Side-chain swaps in a minibinder for ribonuclease VapC

The target was the bacterial ribonuclease VapC: MICLDTNVLIEILKNNRETLNKLQQLNVGFAISSISAMELLYGARDKKELIKLQAFLEKFKLIHLDQTSSERSLELIAGFAKSHALDIPDALIAATCLEHALPLFTYNLKDFRFIPGLVII

The starting binder had 89 residues: NGGGKKYSLKFVRFIFDLLADMFDDEAPVEIVEEAIEEALEESGEEDEEEAEISEEAYEEIMDLMDKYLASKKEFFENLDRLLRRRRRR

The site was largely helical. The binder's first helix lay across a hydrophobic patch formed by target Leu13, Leu20, Leu23, Phe30, Leu53, Phe56 and Phe60. Its third helix ran from target Arg17 and Asn15, past Lys14 and Ile10, to an acidic cluster of Asp5, Glu39 and Asp90.

All structures and effects given here are a model's predictions, plausible but not verified by experiment. Each mutant carried one swap and was compared with the working design, the best sequence up to that point.

The first mutant changed binder Asp17 to Glu. The aspartate, in the first helix, only grazed target Lys59. The swap was predicted to reduce binding, and it was dropped. Glutamate kept the charge and likewise only grazed Lys59, so the contacts did not explain the loss.

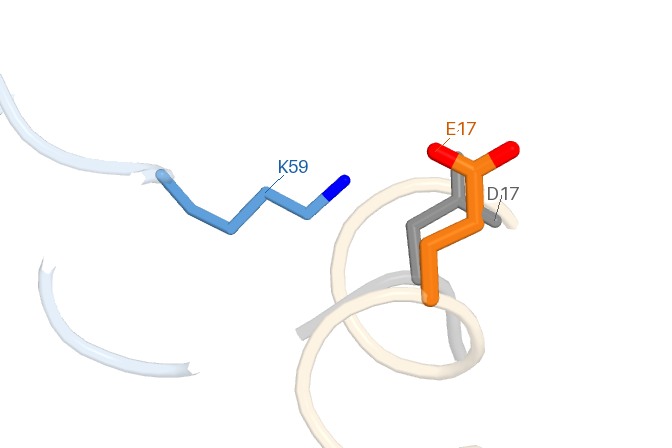
Asp17 to Glu near target Lys59, with the old side chain in gray, the new one in orange and target residues in blue. Each close-up shows one of several predicted models, with close polar atoms joined by dashes; the description keeps to bonds found in a majority of the models.

Binder Ser8, in the loop before the first helix, made a backbone hydrogen bond with target Gln24 and was changed to Ala. Predicted affinity was maintained, and serine stayed. Alanine merely brushed Gln24, suggesting that the bond at this edge contributed little.

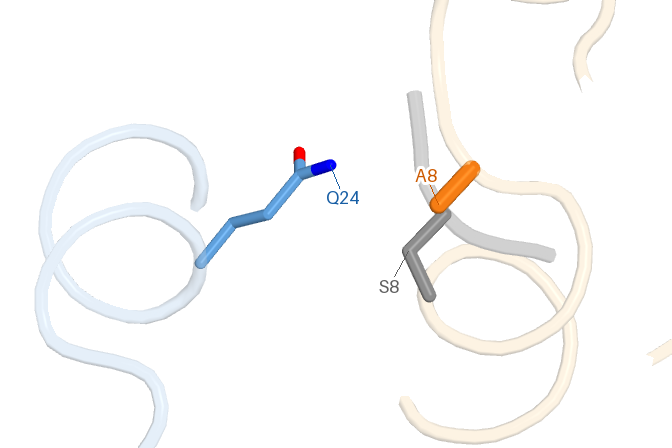
Ser8 to Ala, beside target Gln24.

Phe75 to Gln altered a residue of the binder's third helix that packed against target Glu49 and Leu53. Modelled binding held steady, so the swap was not adopted. Glutamine hydrogen-bonded to Glu49, and binder Asp25 gained a salt bridge to target Lys52. These polar contacts may have offset the lost packing.

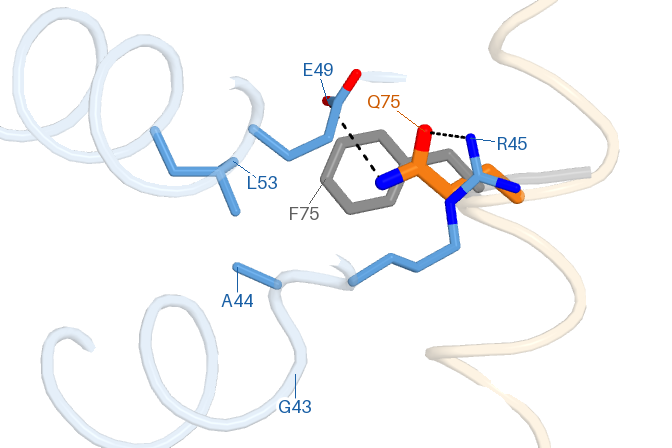
Phe75 to Gln, with target Arg45, Glu49 and Leu53.

The neighboring binder residue, Phe76, rested on target Leu13 and Lys14 and was changed to Asp. This destabilized the modelled complex. Aspartate still touched Lys14 but left Leu13, and a new hydrogen bond from binder Lys72 to the Leu13 backbone did not compensate. A short, charged side chain was probably a poor cover for the leucine.

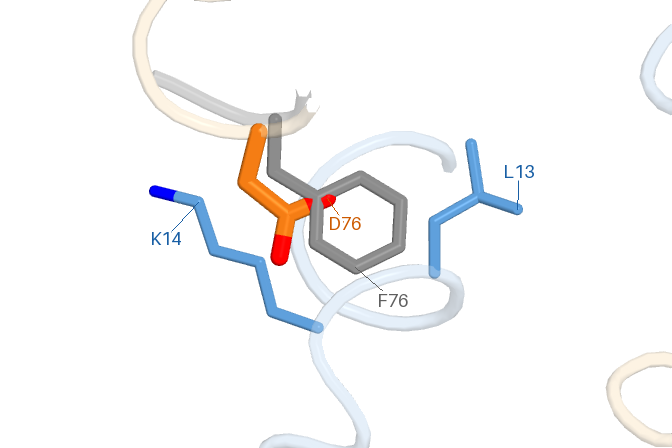
Phe76 to Asp, beside target Leu13 and Lys14.

Phe76 to Glu put a longer acid in place of the same ring over Leu13 and Lys14. This mutant was expected to bind less tightly, and phenylalanine was retained. Glutamate made no lasting contact with the target. Both acids suggested that hydrophobic packing mattered more here than a charge opposite to that of Lys14.

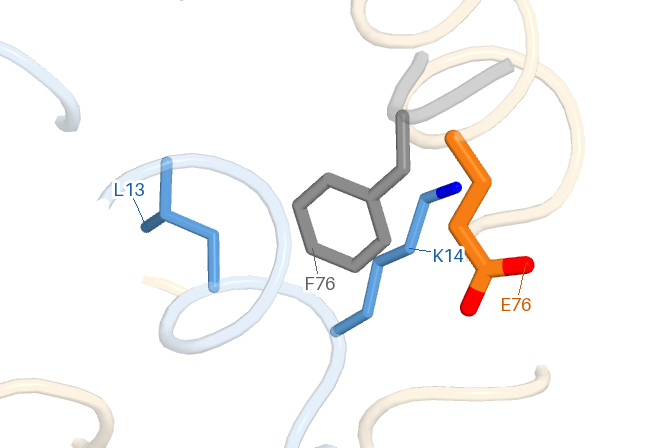
Phe76 to Glu, beside target Leu13 and Lys14.

Binder Met22, in the first helix, lay against target Leu13, Lys52 and Leu53 and was changed to Phe. The swap was predicted to improve binding, and the mutant became the working design. The ring kept those partners and also reached target Phe56, probably filling the hydrophobic patch more completely. Elsewhere, binder Tyr7 met target Gln24, Phe75 met target Arg45, and Glu77 paired with target Lys14, while Leu79 left target Ile10.

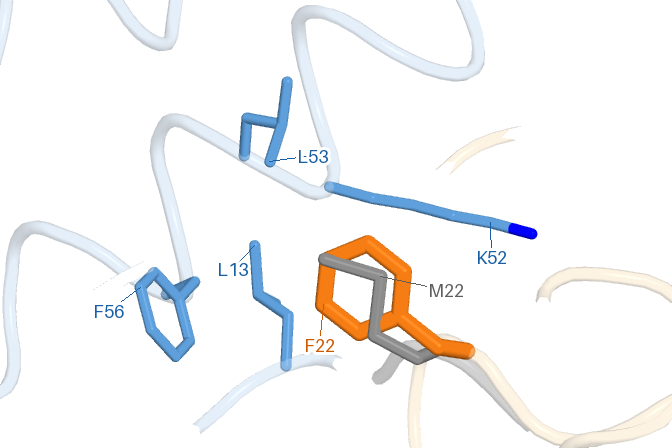
Met22 to Phe, among target Leu13, Lys52, Leu53 and Phe56.

Phe11 to Leu shrank a residue earlier in that helix, which packed on target Leu20, Leu23 and Gln24. Predicted affinity decreased, and the swap was discarded. Leucine touched Leu23, Gln24 and Phe30 but lost Leu20, and binder Met62 lost a backbone hydrogen bond with target Arg17. The broader ring probably spanned this surface better.

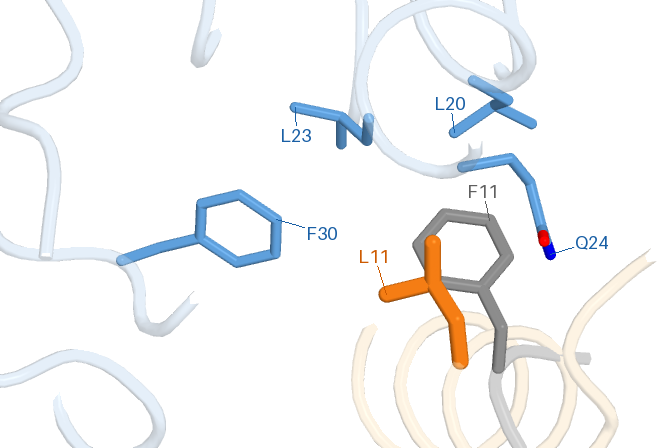
Phe11 to Leu, with target Leu20, Leu23, Gln24 and Phe30.

Near the binder's C terminus, Arg87 formed salt bridges with target Asp5, Glu39 and Asp90. It was changed to Trp. Computed binding held steady, and arginine remained. Tryptophan gave up the salt bridges and lay against target Pro89, while binder Phe11 reached target Phe30 and Leu79 regained Ile10. The added packing may have balanced the lost charge pairs.

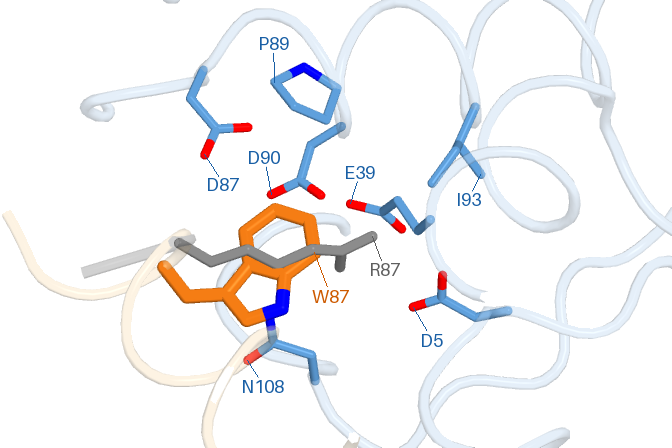
Arg87 to Trp, with target Asp5, Glu39, Pro89 and Asp90.

Binder Leu19, in the first helix, touched target Leu13 and Asn15 and was changed to Met. This left the stability of the modelled complex unchanged, so leucine was kept. Methionine held Leu13 and exchanged Asn15 for Phe56, while binder Phe22 lost target Leu53. The flexible chain seemed to redistribute the packing without adding to it.

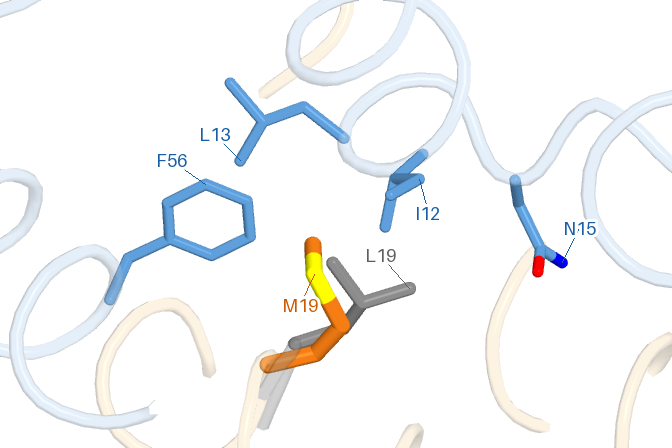
Leu19 to Met, near target Leu13, Asn15 and Phe56.

Leu18 to Gln changed the adjacent binder residue, which sat against target Phe56, Lys59 and Phe60. The mutant was expected to bind far less tightly and was set aside. Glutamine lost Phe60, and binder Phe22 lost Phe56. A polar amide among aromatic rings probably paid for shedding water without gaining hydrogen bonds in return, and loosened the packing next to it.

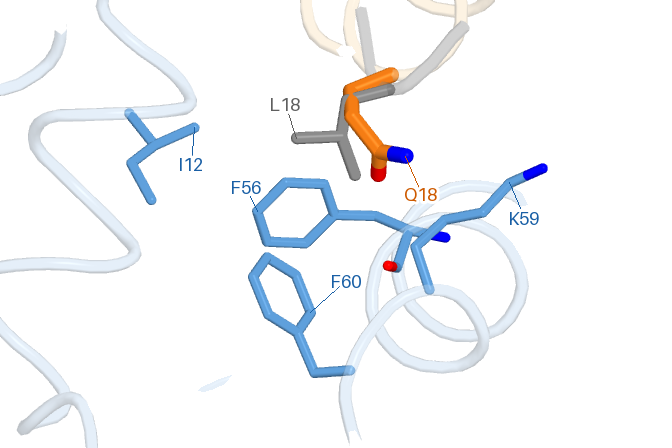
Leu18 to Gln, with target Phe56, Lys59 and Phe60.

Binder Asp17, with its glancing contact to target Lys59, was next changed to Pro. The predicted effect was to reduce binding, and aspartate stayed. Proline had no stable target contact, and binder Phe22 and Phe75 lost target Phe56 and Arg45, respectively. Proline may have distorted the helix, but glutamate had also fared worse, so the preference for aspartate remained unexplained.

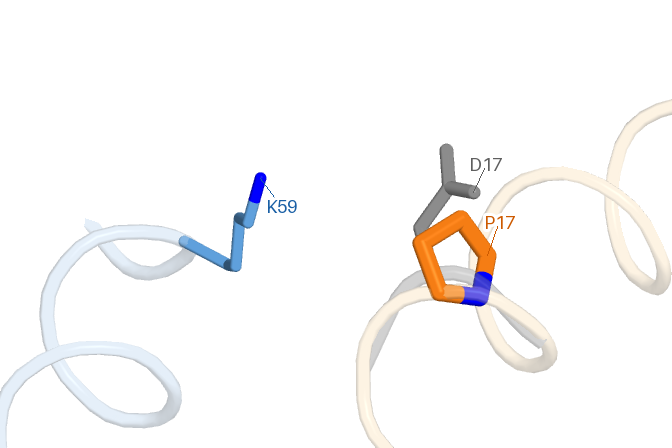
Asp17 to Pro, near target Lys59.

One helical turn along, binder Asp21 made a backbone hydrogen bond with target Lys52 and was changed to His. Computed affinity was maintained, and the working design stood. Histidine lost that bond and packed against target Ala55. The position appeared able to trade a polar contact for a small patch of packing.

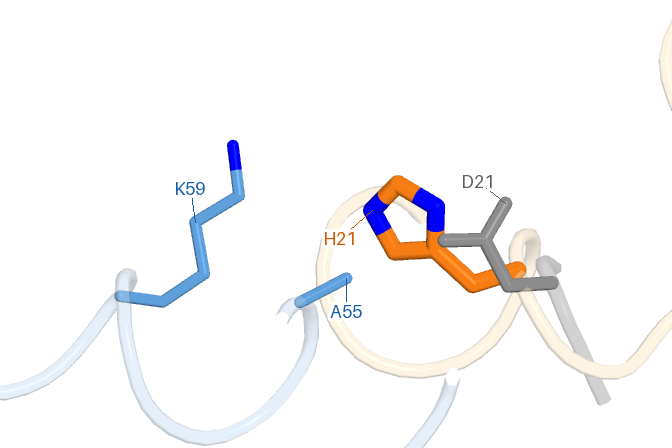
Asp21 to His, near target Ala55 and Lys59.

Binder Asn78, in the third helix, had no regular contact with the target and was changed to Arg. Modelled binding improved, and this mutant, which also carried Phe22, became the working design. Arginine formed a salt bridge with target Glu49 and packed against target Arg45, which binder Phe75 no longer touched. Binder Leu79, Leu82 and Leu83 gained packing on target Leu53, Gly43 and Glu39, respectively. The long cation probably bridged a gap that asparagine could not, helping to seat the helix.

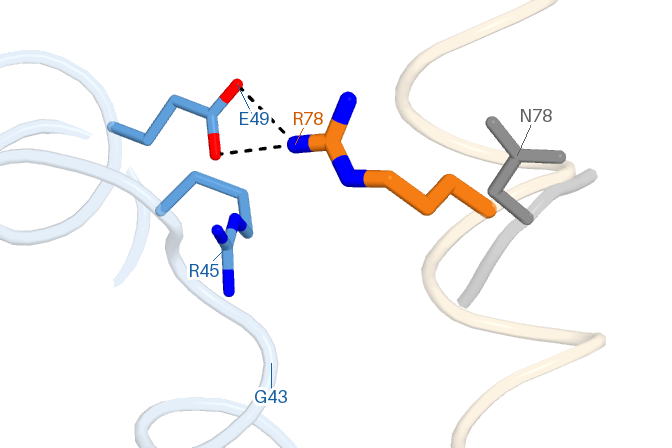
Asn78 to Arg, with target Gly43, Arg45 and Glu49.

Ser8 to Pro altered the binder loop residue that shared a backbone hydrogen bond with target Gln24. The modelled complex was about as stable as before, and serine was retained. Proline packed on Gln24 without the bond. As with alanine, the result suggested a tolerant position.

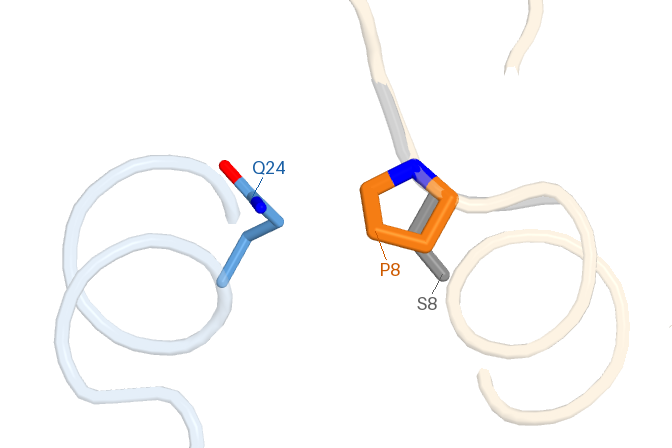
Ser8 to Pro, beside target Gln24.

Binder Arg86, late in the third helix, now leaned on target Tyr42 and was changed to Leu. The mutant was expected to bind just as tightly and was not carried forward. Leucine packed on Tyr42 and Glu39, and binder Leu82 also reached Tyr42. Hydrocarbon contact, which either side chain could supply, seemed sufficient here.

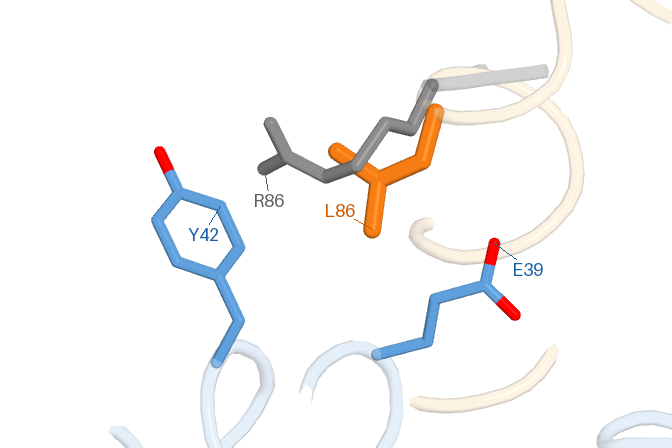
Arg86 to Leu, with target Glu39 and Tyr42.

Binder Leu19, still against target Leu13 and Asn15, was changed to Gln. The predicted effect on binding was essentially nil, and leucine stayed. Glutamine left Leu13 but hydrogen-bonded to Asn15 and to the backbone of target Ile12. Unlike the glutamine at position 18, it found polar partners, which probably repaid the lost packing.

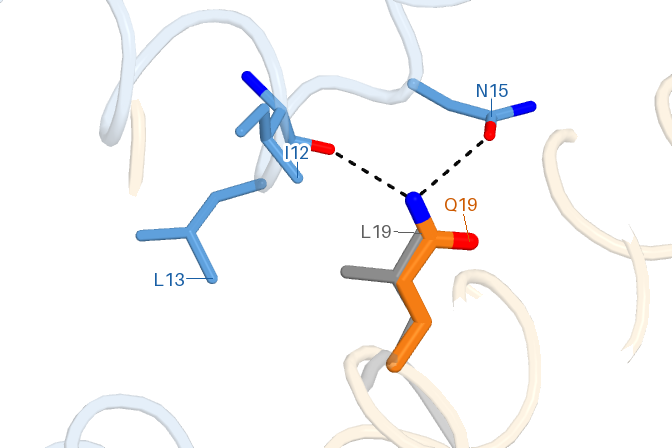
Leu19 to Gln, with target Ile12, Leu13 and Asn15.

Tyr58 to Gln replaced a residue of the binder's third helix that hydrogen-bonded to target Asn21. Predicted affinity was maintained, and tyrosine was kept. Glutamine only skimmed Asn21 and Gln24, so neither the ring nor its hydrogen bond appeared essential.

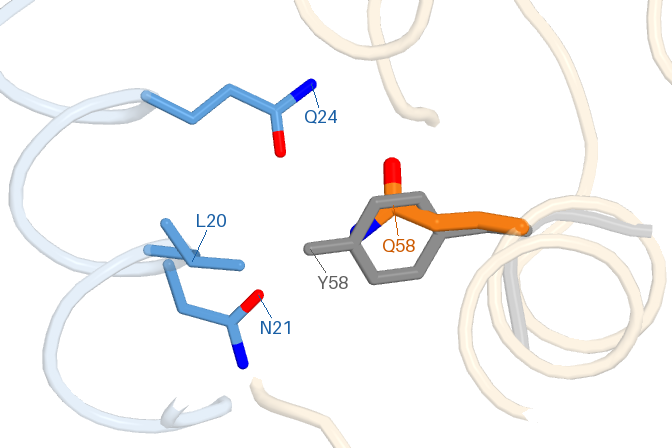
Tyr58 to Gln, near target Leu20, Asn21 and Gln24.

Leu19 to Phe put a ring at the binder position that touched target Leu13 and Asn15. Modelled binding deteriorated, and the swap was dropped. Phenylalanine kept only Leu13, binder Leu69 also lost Asn15, and Asp21 lost its backbone hydrogen bond with target Lys52. Since leucine, methionine and glutamine all fitted, the ring was probably too bulky or rigid for this space.

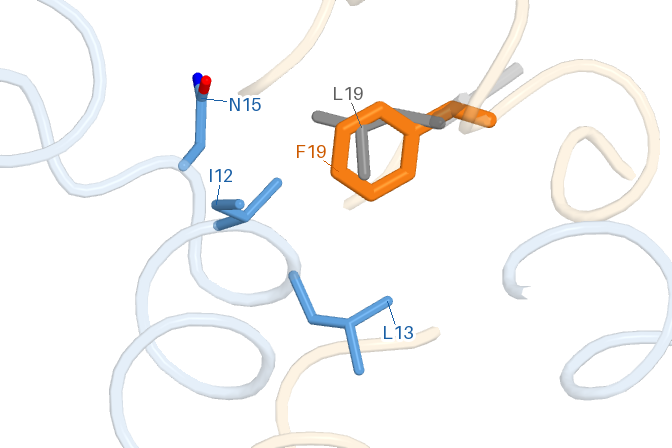
Leu19 to Phe, with target Ile12, Leu13 and Asn15.

The best design combined Met22 to Phe with Asn78 to Arg. It was predicted to bind far better than the starting binder, with a confidently modelled interface. Its sequence was: NGGGKKYSLKFVRFIFDLLADFFDDEAPVEIVEEAIEEALEESGEEDEEEAEISEEAYEEIMDLMDKYLASKKEFFERLDRLLRRRRRR

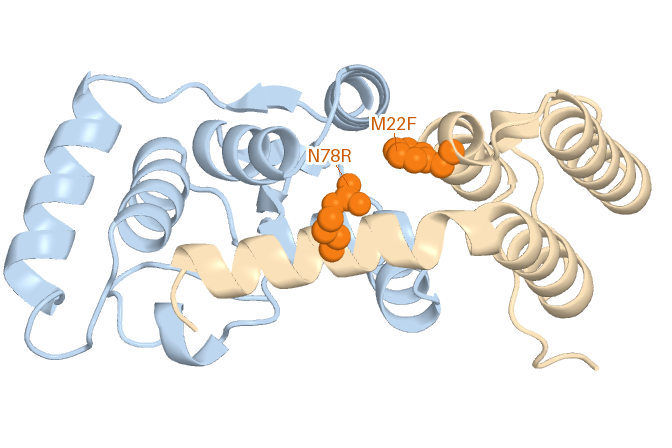
The final complex, with the target in pale blue, the binder in pale orange and the changed side chains, Phe22 and Arg78, as orange spheres.

Overall, the predictions favored a hydrophobic core built on binder positions 11, 18, 22 and 76. Leucine at 18, against target Phe56 and Phe60, suffered the largest loss when replaced. Phenylalanine suited 11 over target Leu20 and Leu23, 22 among Leu13, Leu53 and Phe56, and 76 over Leu13 and Lys14. Beside this core, the predictions favored a long, positive side chain at 78 to reach target Glu49. Binder Glu59, Asp63 and Asp66 paired with target Arg17 in both the starting and final designs, but their worth was not tested.

Binder positions 8, 21, 58, 75, 86 and 87 tolerated the swaps tried without predicted gain, and 19 accepted nonaromatic side chains of moderate size, polar or not. The predictions argued against a polar amide at 18, acids at 76, the smaller leucine at 11, an aromatic ring at 19, and glutamate or proline in place of Asp17.